User: The target is a cell surface lipoprotein from Methanosarcina acetivorans: MIRRSLFYPETLELKNGETLVWKNLNRPKQSFTLVSEEGLFDDQVIAYGKSFSYTFDKAGDYNFKLEEIPDAELIVIVN

The starting binder is a nanobody: QVKLEESGGGLVQAGGSLRLSCAASERTLSDYNMAWFRQAPGAEREFVAVINWEGDVTYYADSVKGRFTISRDNAKVTVYLQMNNLKREDTAVYFCAVTGDGILVGVPQNYDYWGQGTQVTVSS

Computed backbone of the complex, before any changes:
Amino acid sequence: MIRRSLFYPETLELKNGETLVWKNLNRPKQSFTLVSEEGLFDDQVIAYGKSFSYTFDKAGDYNFKLEEIPDAELIVIVN
Amino acid sequence: QVKLEESGGGLVQAGGSLRLSCAASERTLSDYNMAWFRQAPGAEREFVAVINWEGDVTYYADSVKGRFTISRDNAKVTVYLQMNNLKREDTAVYFCAVTGDGILVGVPQNYDYWGQGTQVTVSS
């Protein structure tokens, strides 16, 4: 199987107060830069084997991308 | 056709141990991250543990950290879950799953292939 995006799913529903973890287990090993388009946090460089966590405390739709992967887009819908 | 076959489930008393195995049918899955999820009756599938393709990086749900150990044997294309100090709350159907390139390792939708599950029942 060949994957074109590191975000699976491309849309995720969470409840207010839930935490999402991005853990970098990509093959091949490389770092990624996680970007919050709404500015929830500054850009996060996630090295292989490392993680970044964020707890969503406000309802809304939030968009994320990885700078190194064109088309890698994630929408998190917090209710 | 990719198949994942779990084994090792059963009935165990609280405080006991079980070791789950999941064998993959395709050699190419030795290049995938492998994970365990579980599902109690009436609940959604929840993440338990994941191990990378080389076997040297792991990540665990807080509820099992320190009690469960994930490992793999790539010669057999098999992932294991050693479950120690089992609690009634660990009762569930346990599923193995594999994924290649995702970074949302705790999200079930991140996983490409799933086993059929093996029941673990912890009695008091």

Where does it sit?

Reply: Its CDR3 lies against the target strand running from L20 to N24 and nearby loop residues such as F7 and P9. CDR1 and CDR2 meet target L25, R27, K29 and Y48. Numbering is sequential along each chain, with no antibody scheme. All structures here are computed models, and the outcomes are predictions drawn from them, not measurements.

User: Is the predicted effect of I103->K on affinity positive, negative or null?

Reply: Strongly negative. In CDR3, I103 nestles among target L6, F7, W22, N24 and F32. Lysine keeps the backbone hydrogen bond to target K23, bonds to N26 and touches F32 and L66, but gives up the other packing. A charge is probably costly in such greasy surroundings.

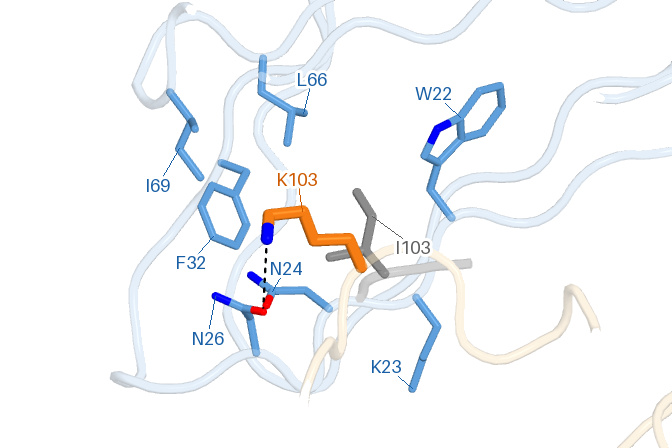
I103->K near target W22, N26 and F32, with the old side chain gray, the new one orange and target residues blue. Each close-up shows one of several predicted models, with close polar atoms joined by dashes; the text counts only contacts that most of the models share.

User: Characterise the predicted outcome of N110->S/D112->L.

Reply: Improved binding, making this the best design so far. In CDR3, N110 and D112 lose a hydrogen bond and a salt bridge to target R3. S110 grazes target Y8 and P9, while L112 rests against R4, whose long aliphatic stem may suit leucine. Neither substitution can be credited alone.

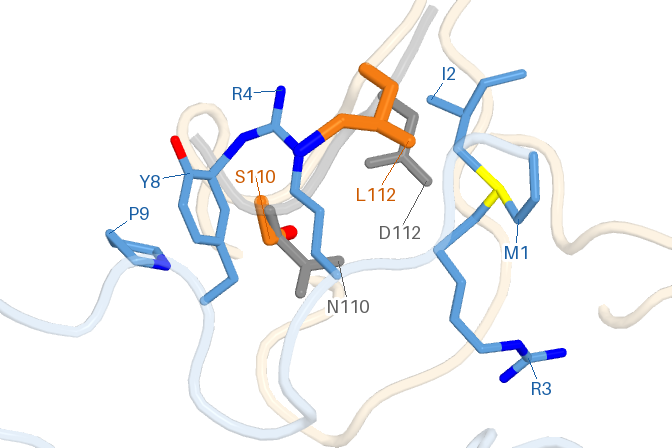
N110->S/D112->L beside target R3, R4, Y8 and P9.

User: Say whether L112->S/Y113->S is expected to hurt or help binding.

Reply: It hurts. Binder L112 and Y113 lean on target R4 and I2 respectively. S112 only brushes I2, and S113 finds no lasting partner. The serines probably offer too little surface at this end of CDR3.

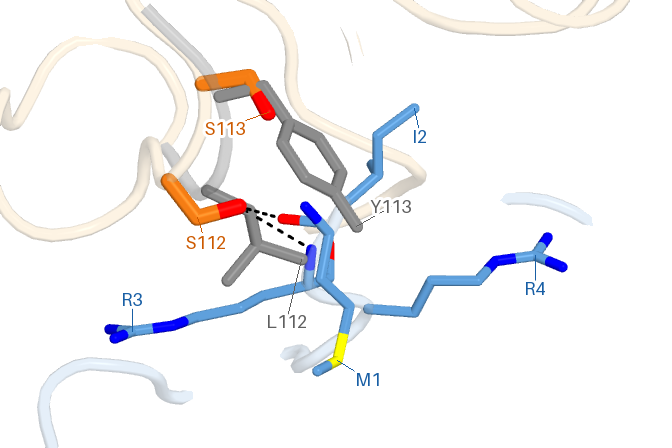
L112->S/Y113->S beside target I2 and R4.

User: Is the L104->G candidate predicted to bind less well than the best design so far?

Reply: Yes, far less well. L104 in CDR3 fits against a hydrophobic patch formed by target F7, L20, W22 and L74. Glycine makes a backbone hydrogen bond with target K23, but that apparently cannot repay the loss of the side chain.

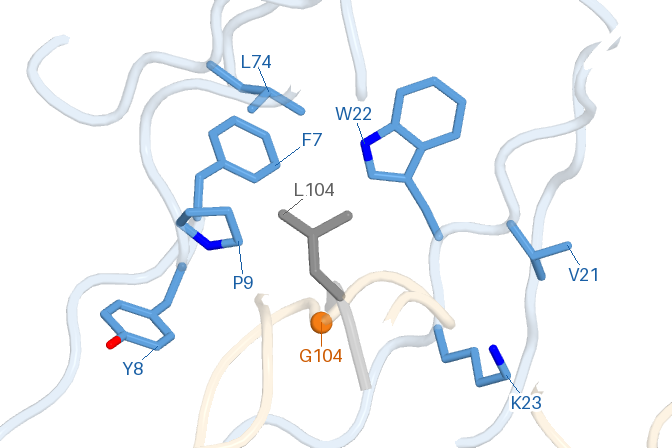
L104->G among target F7, W22, K23 and L74.

User: How would predicted binding shift with E54->D/S110->N?

Reply: It would likely weaken. In CDR2, the shorter aspartate keeps the salt bridge to target K29. Binder residue 110 trades light contact with target Y8 and P9 for a hydrogen bond to the Y8 backbone. These contacts don't explain the decline.

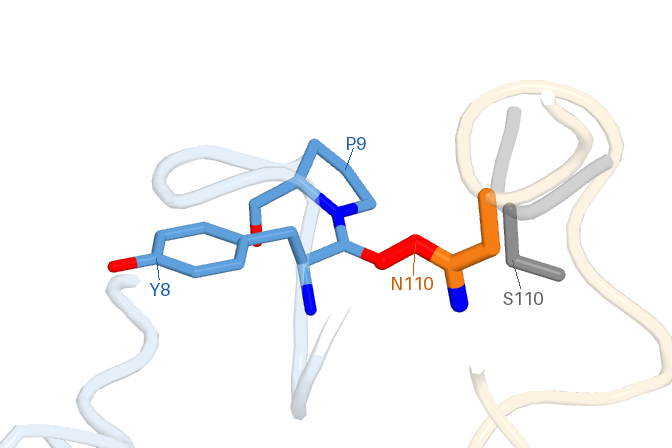
S110->N beside target Y8 and P9.

User: Would skipping V105->T/S110->A mean missing a better binder?

Reply: No, predicted binding declines sharply. In CDR3, V105 lies against target K23 and L25, and S110 skims Y8 and P9. Threonine makes the first position more polar, and alanine removes a hydroxyl from the second. This candidate cannot be placed reliably on the target, so its new contacts are unknown.

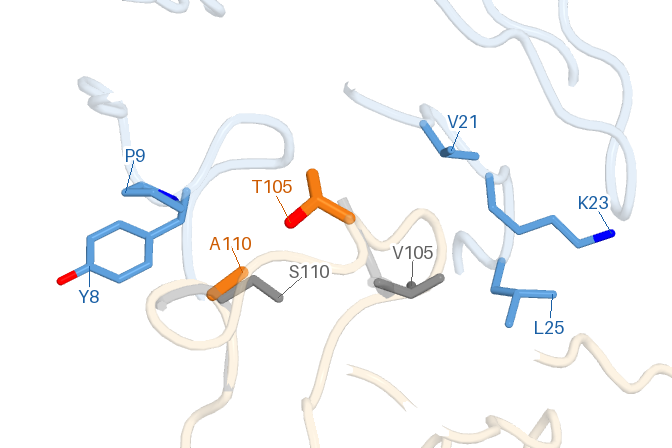
V105->T/S110->A laid onto the earlier design's pose, near target Y8, P9, K23 and L25.

User: Is the computed effect of L104->G/G106->L on affinity positive, negative or null?

Reply: Positive, so both join S110 and L112 in the best design so far. G104 again exchanges hydrophobic packing for a backbone bond with target K23. Binder residue 106, previously without a stable contact, now pairs its backbone with target V21 and lays its side chain over V21 and K23. Binder T99 and G100 gain contacts with target Y8, while I103 loses those with W22 and K23.

Since L104->G alone fares badly, L106 appears to make it worthwhile, perhaps by settling CDR3 differently along the target strand.

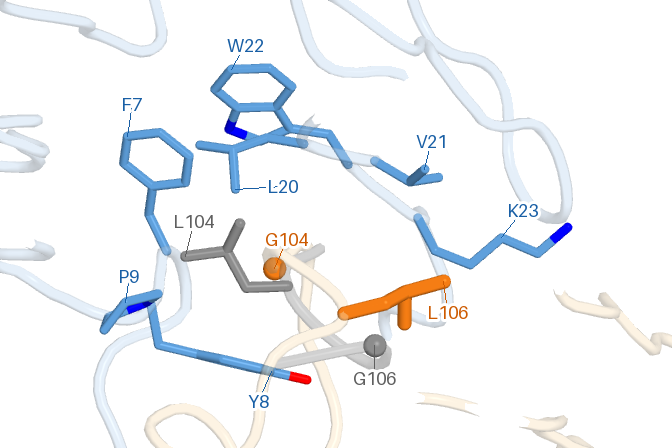
L104->G/G106->L along target L20, V21, W22 and K23.

User: Characterise the modelled outcome of S110->Q.

Reply: Impaired binding. Binder S110 now sits against target Y8. Glutamine keeps that contact, bonds to the Y8 backbone and reaches P9. However, binder T99 and G100 lose hold of Y8, and D101 leaves target N26. The longer side chain may displace the rest of the loop.

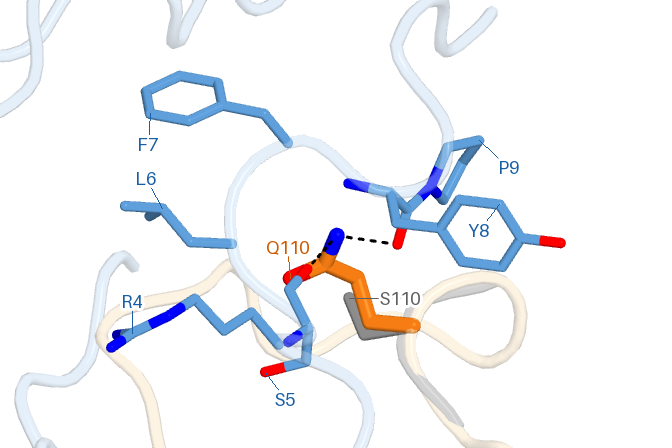
S110->Q near target R4, Y8 and P9.

User: Does N33->F/W53->Y hurt or help predicted binding?

Reply: It hurts greatly. N33 in CDR1 touches target L25 and hydrogen-bonds to its backbone. Phenylalanine keeps the contact but has no polar group for the bond. In CDR2, W53 rests on target R27, which Y53 hardly reaches here, and binder V50 also loses L25. The missing bond is a plausible cause, but this pair cannot separate the substitutions.

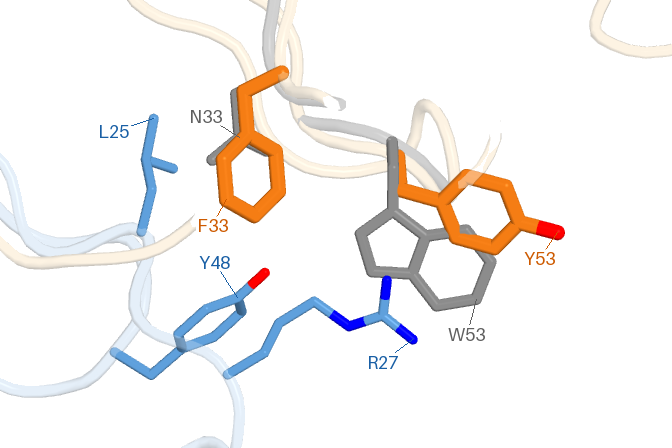
N33->F/W53->Y near target L25, R27 and Y48.

User: Is G104->F/L106->K expected to bind less well than the best design so far?

Reply: Yes, much less well. F104 occupies the hydrophobic patch around target F7, L20, W22 and L74, and K106 still touches V21. But the backbone bonds from these positions to target K23 and V21 disappear, as do the contacts of binder T99 and G100 with Y8. Filling the patch from position 104 may conflict with the loop's present arrangement.

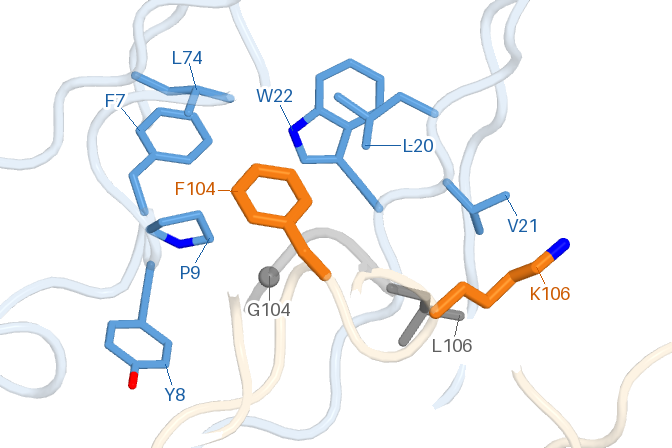
G104->F/L106->K among target F7, L20, V21, W22 and L74.

User: How would modelled binding shift if the binder took on T99->Y?

Reply: It would likely weaken. T99 in CDR3 contacts target Y8. Tyrosine keeps that contact, adds L25 and bonds to the target K23 backbone, while binder D101 loses target N26. The ring may crowd the loop, though the contacts give no clear explanation.

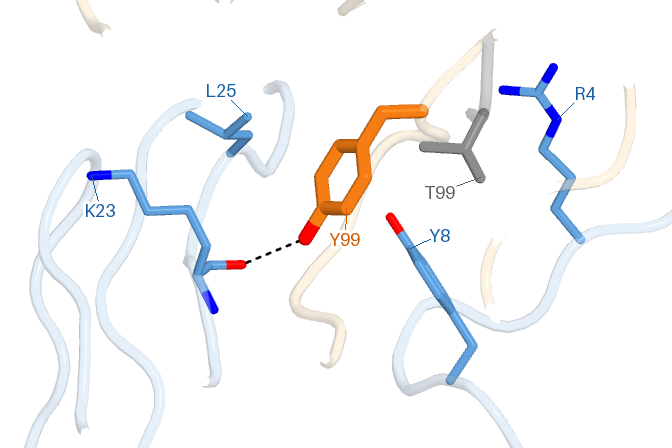
T99->Y near target Y8, K23 and L25.

User: If I leave out V98->F/L106->M, do I miss a better binder?

Reply: No, computed binding falls steeply. At the base of CDR3, V98 grazes target I2, whereas phenylalanine has no consistent contact. M106 still covers target V21 and K23 but lacks leucine's backbone bond to V21. CDR1 and CDR2 contacts also shift around target L25. Either the lost bond or the bulk at 98 could be responsible.

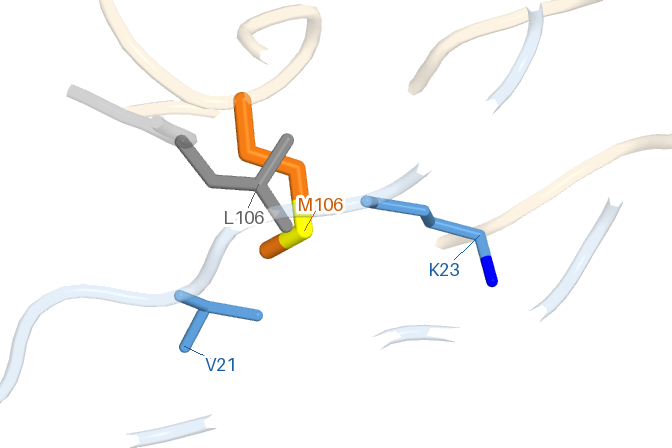
L106->M beside target V21 and K23.

User: Is S110->H positive, negative or null for predicted affinity?

Reply: Strongly negative. Histidine replaces serine's packing against target Y8 with a hydrogen bond to its backbone. Binder T99 and G100 lose Y8, as with glutamine, and I103 loses a backbone bond to target L6. This again suggests that a larger residue here gains its own bond at its neighbours' expense.

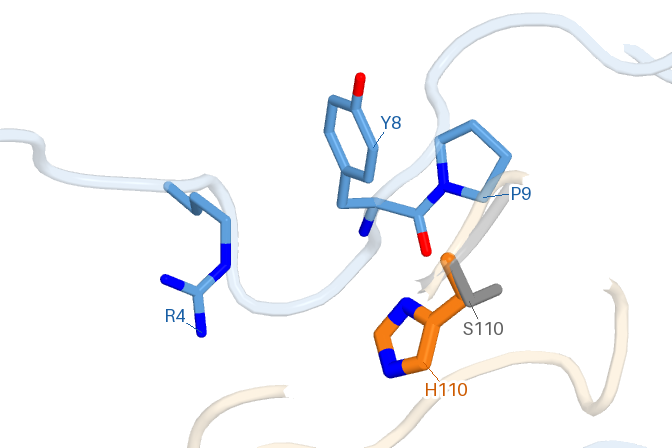
S110->H near target R4, Y8 and P9.

User: Characterise the expected outcome of T58->V/Y111->D.

Reply: Severely impaired binding. Residue 58 in CDR2 only brushes target K23 either way. In CDR3, Y111 has no persistent target contact, and aspartate scarcely meets R4. Yet binder T99 and G100 lose target Y8, and D101 loses N26. Y111 might support the loop's shape, but the local contacts don't settle the cause.

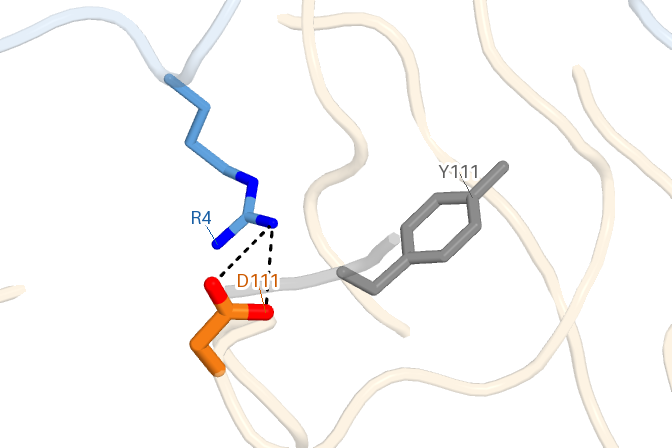
Y111->D near target R4, with the old binder laid onto the new pose.

User: Say whether Y59->F/L106->V hurts or helps in the predictions.

Reply: It hurts badly. In CDR2, Y59 lies on target V21 and K23. Without its hydroxyl, the ring leaves V21 and meets K23, L25, G49 and K50. V106 retains leucine's backbone bond and packing partners. Binder D56 gains a salt bridge to target K29, but G100 and D101 lose target Y8 and N26. Either substitution could be disturbing how CDR3 sits.

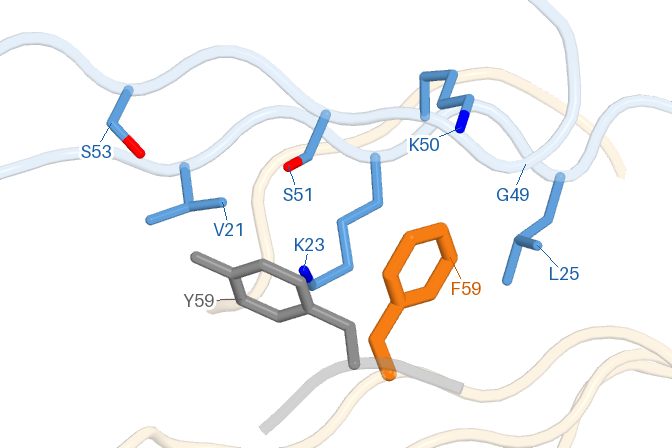
Y59->F among target V21, K23, L25, G49 and K50.

User: Is W53->Y alone predicted to bind less well than the best design so far?

Reply: No, better, and it is carried forward. Tyrosine rests on target R27 as tryptophan does, a common pairing of an aromatic ring with arginine. Binder G102 gains a backbone hydrogen bond to target N26, and V105 reaches target L12, so the smaller ring may let CDR3 settle closer. This also points to N33->F as the liability in the earlier pair.

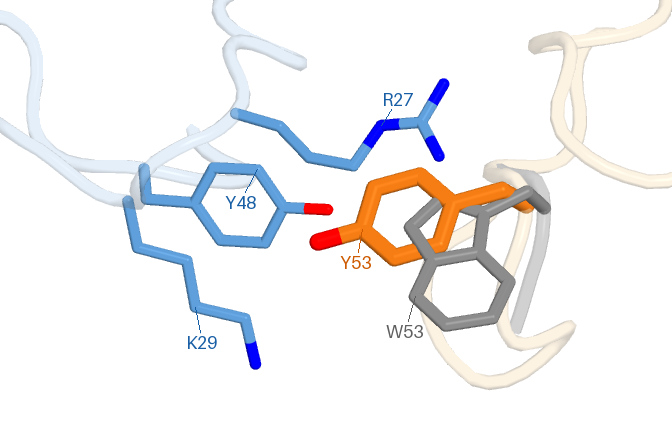
W53->Y near target R27, K29 and Y48.

User: How would predicted binding shift with Y53->H/S110->L?

Reply: It would likely weaken a great deal. H53 still contacts target R27. L110 loses serine's backbone hydrogen bond to target R4 and its packing on Y8. Binder T99 and G100 also lose Y8, and N33 loses its bond to target L25. This resembles other enlargements at 110, though histidine may contribute.

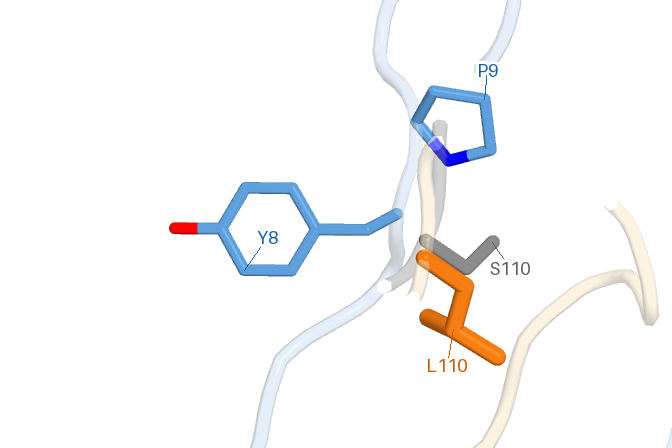
S110->L beside target Y8 and P9.

User: Which design comes out best overall?

Reply: The one carrying W53->Y/L104->G/G106->L/N110->S/D112->L. It is predicted to bind far better than the starting nanobody, and its interface is modelled with confidence.

Its sequence is: QVKLEESGGGLVQAGGSLRLSCAASERTLSDYNMAWFRQAPGAEREFVAVINYEGDVTYYADSVKGRFTISRDNAKVTVYLQMNNLKREDTAVYFCAVTGDGIGVLVPQSYLYWGQGTQVTVSS

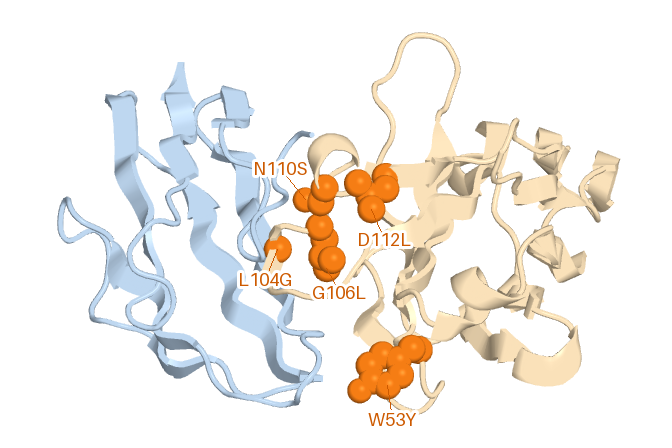
The whole final complex, with the target pale blue, the binder pale orange and side chains that differ from the start as orange spheres.

User: What does this target want from a binder?

Reply: The predictions favor a CDR3 that pairs its backbone with two stretches of the target. Binder I103 and V105 bond to the loop at L6 and Y8, while G102, G104 and L106 bond along target V21 to N26. Hydrophobic side chains complete the fit: I103 against target F32, I46 and L66, V105 against P9, L12, L20 and W22, and L106 against V21 and K23. Glycine at 104 is favored only in company with leucine at 106.

Around this core, they favor asparagine at binder position 33 to bond with the target L25 backbone, tyrosine at 53 against R27, and leucine at 112 against R4. Binder E54 maintains a salt bridge to target K29, and Y59 covers V21 and K23. Small residues, threonine at 99 and serine at 110, suit the space beside target Y8.

The changes to avoid are lysine at 103, bulk at 99 or 110, and probably phenylalanine at 33. A new local contact is a poor guide by itself, since several candidates gain one while losing contacts elsewhere in CDR3, and their predicted binding falls.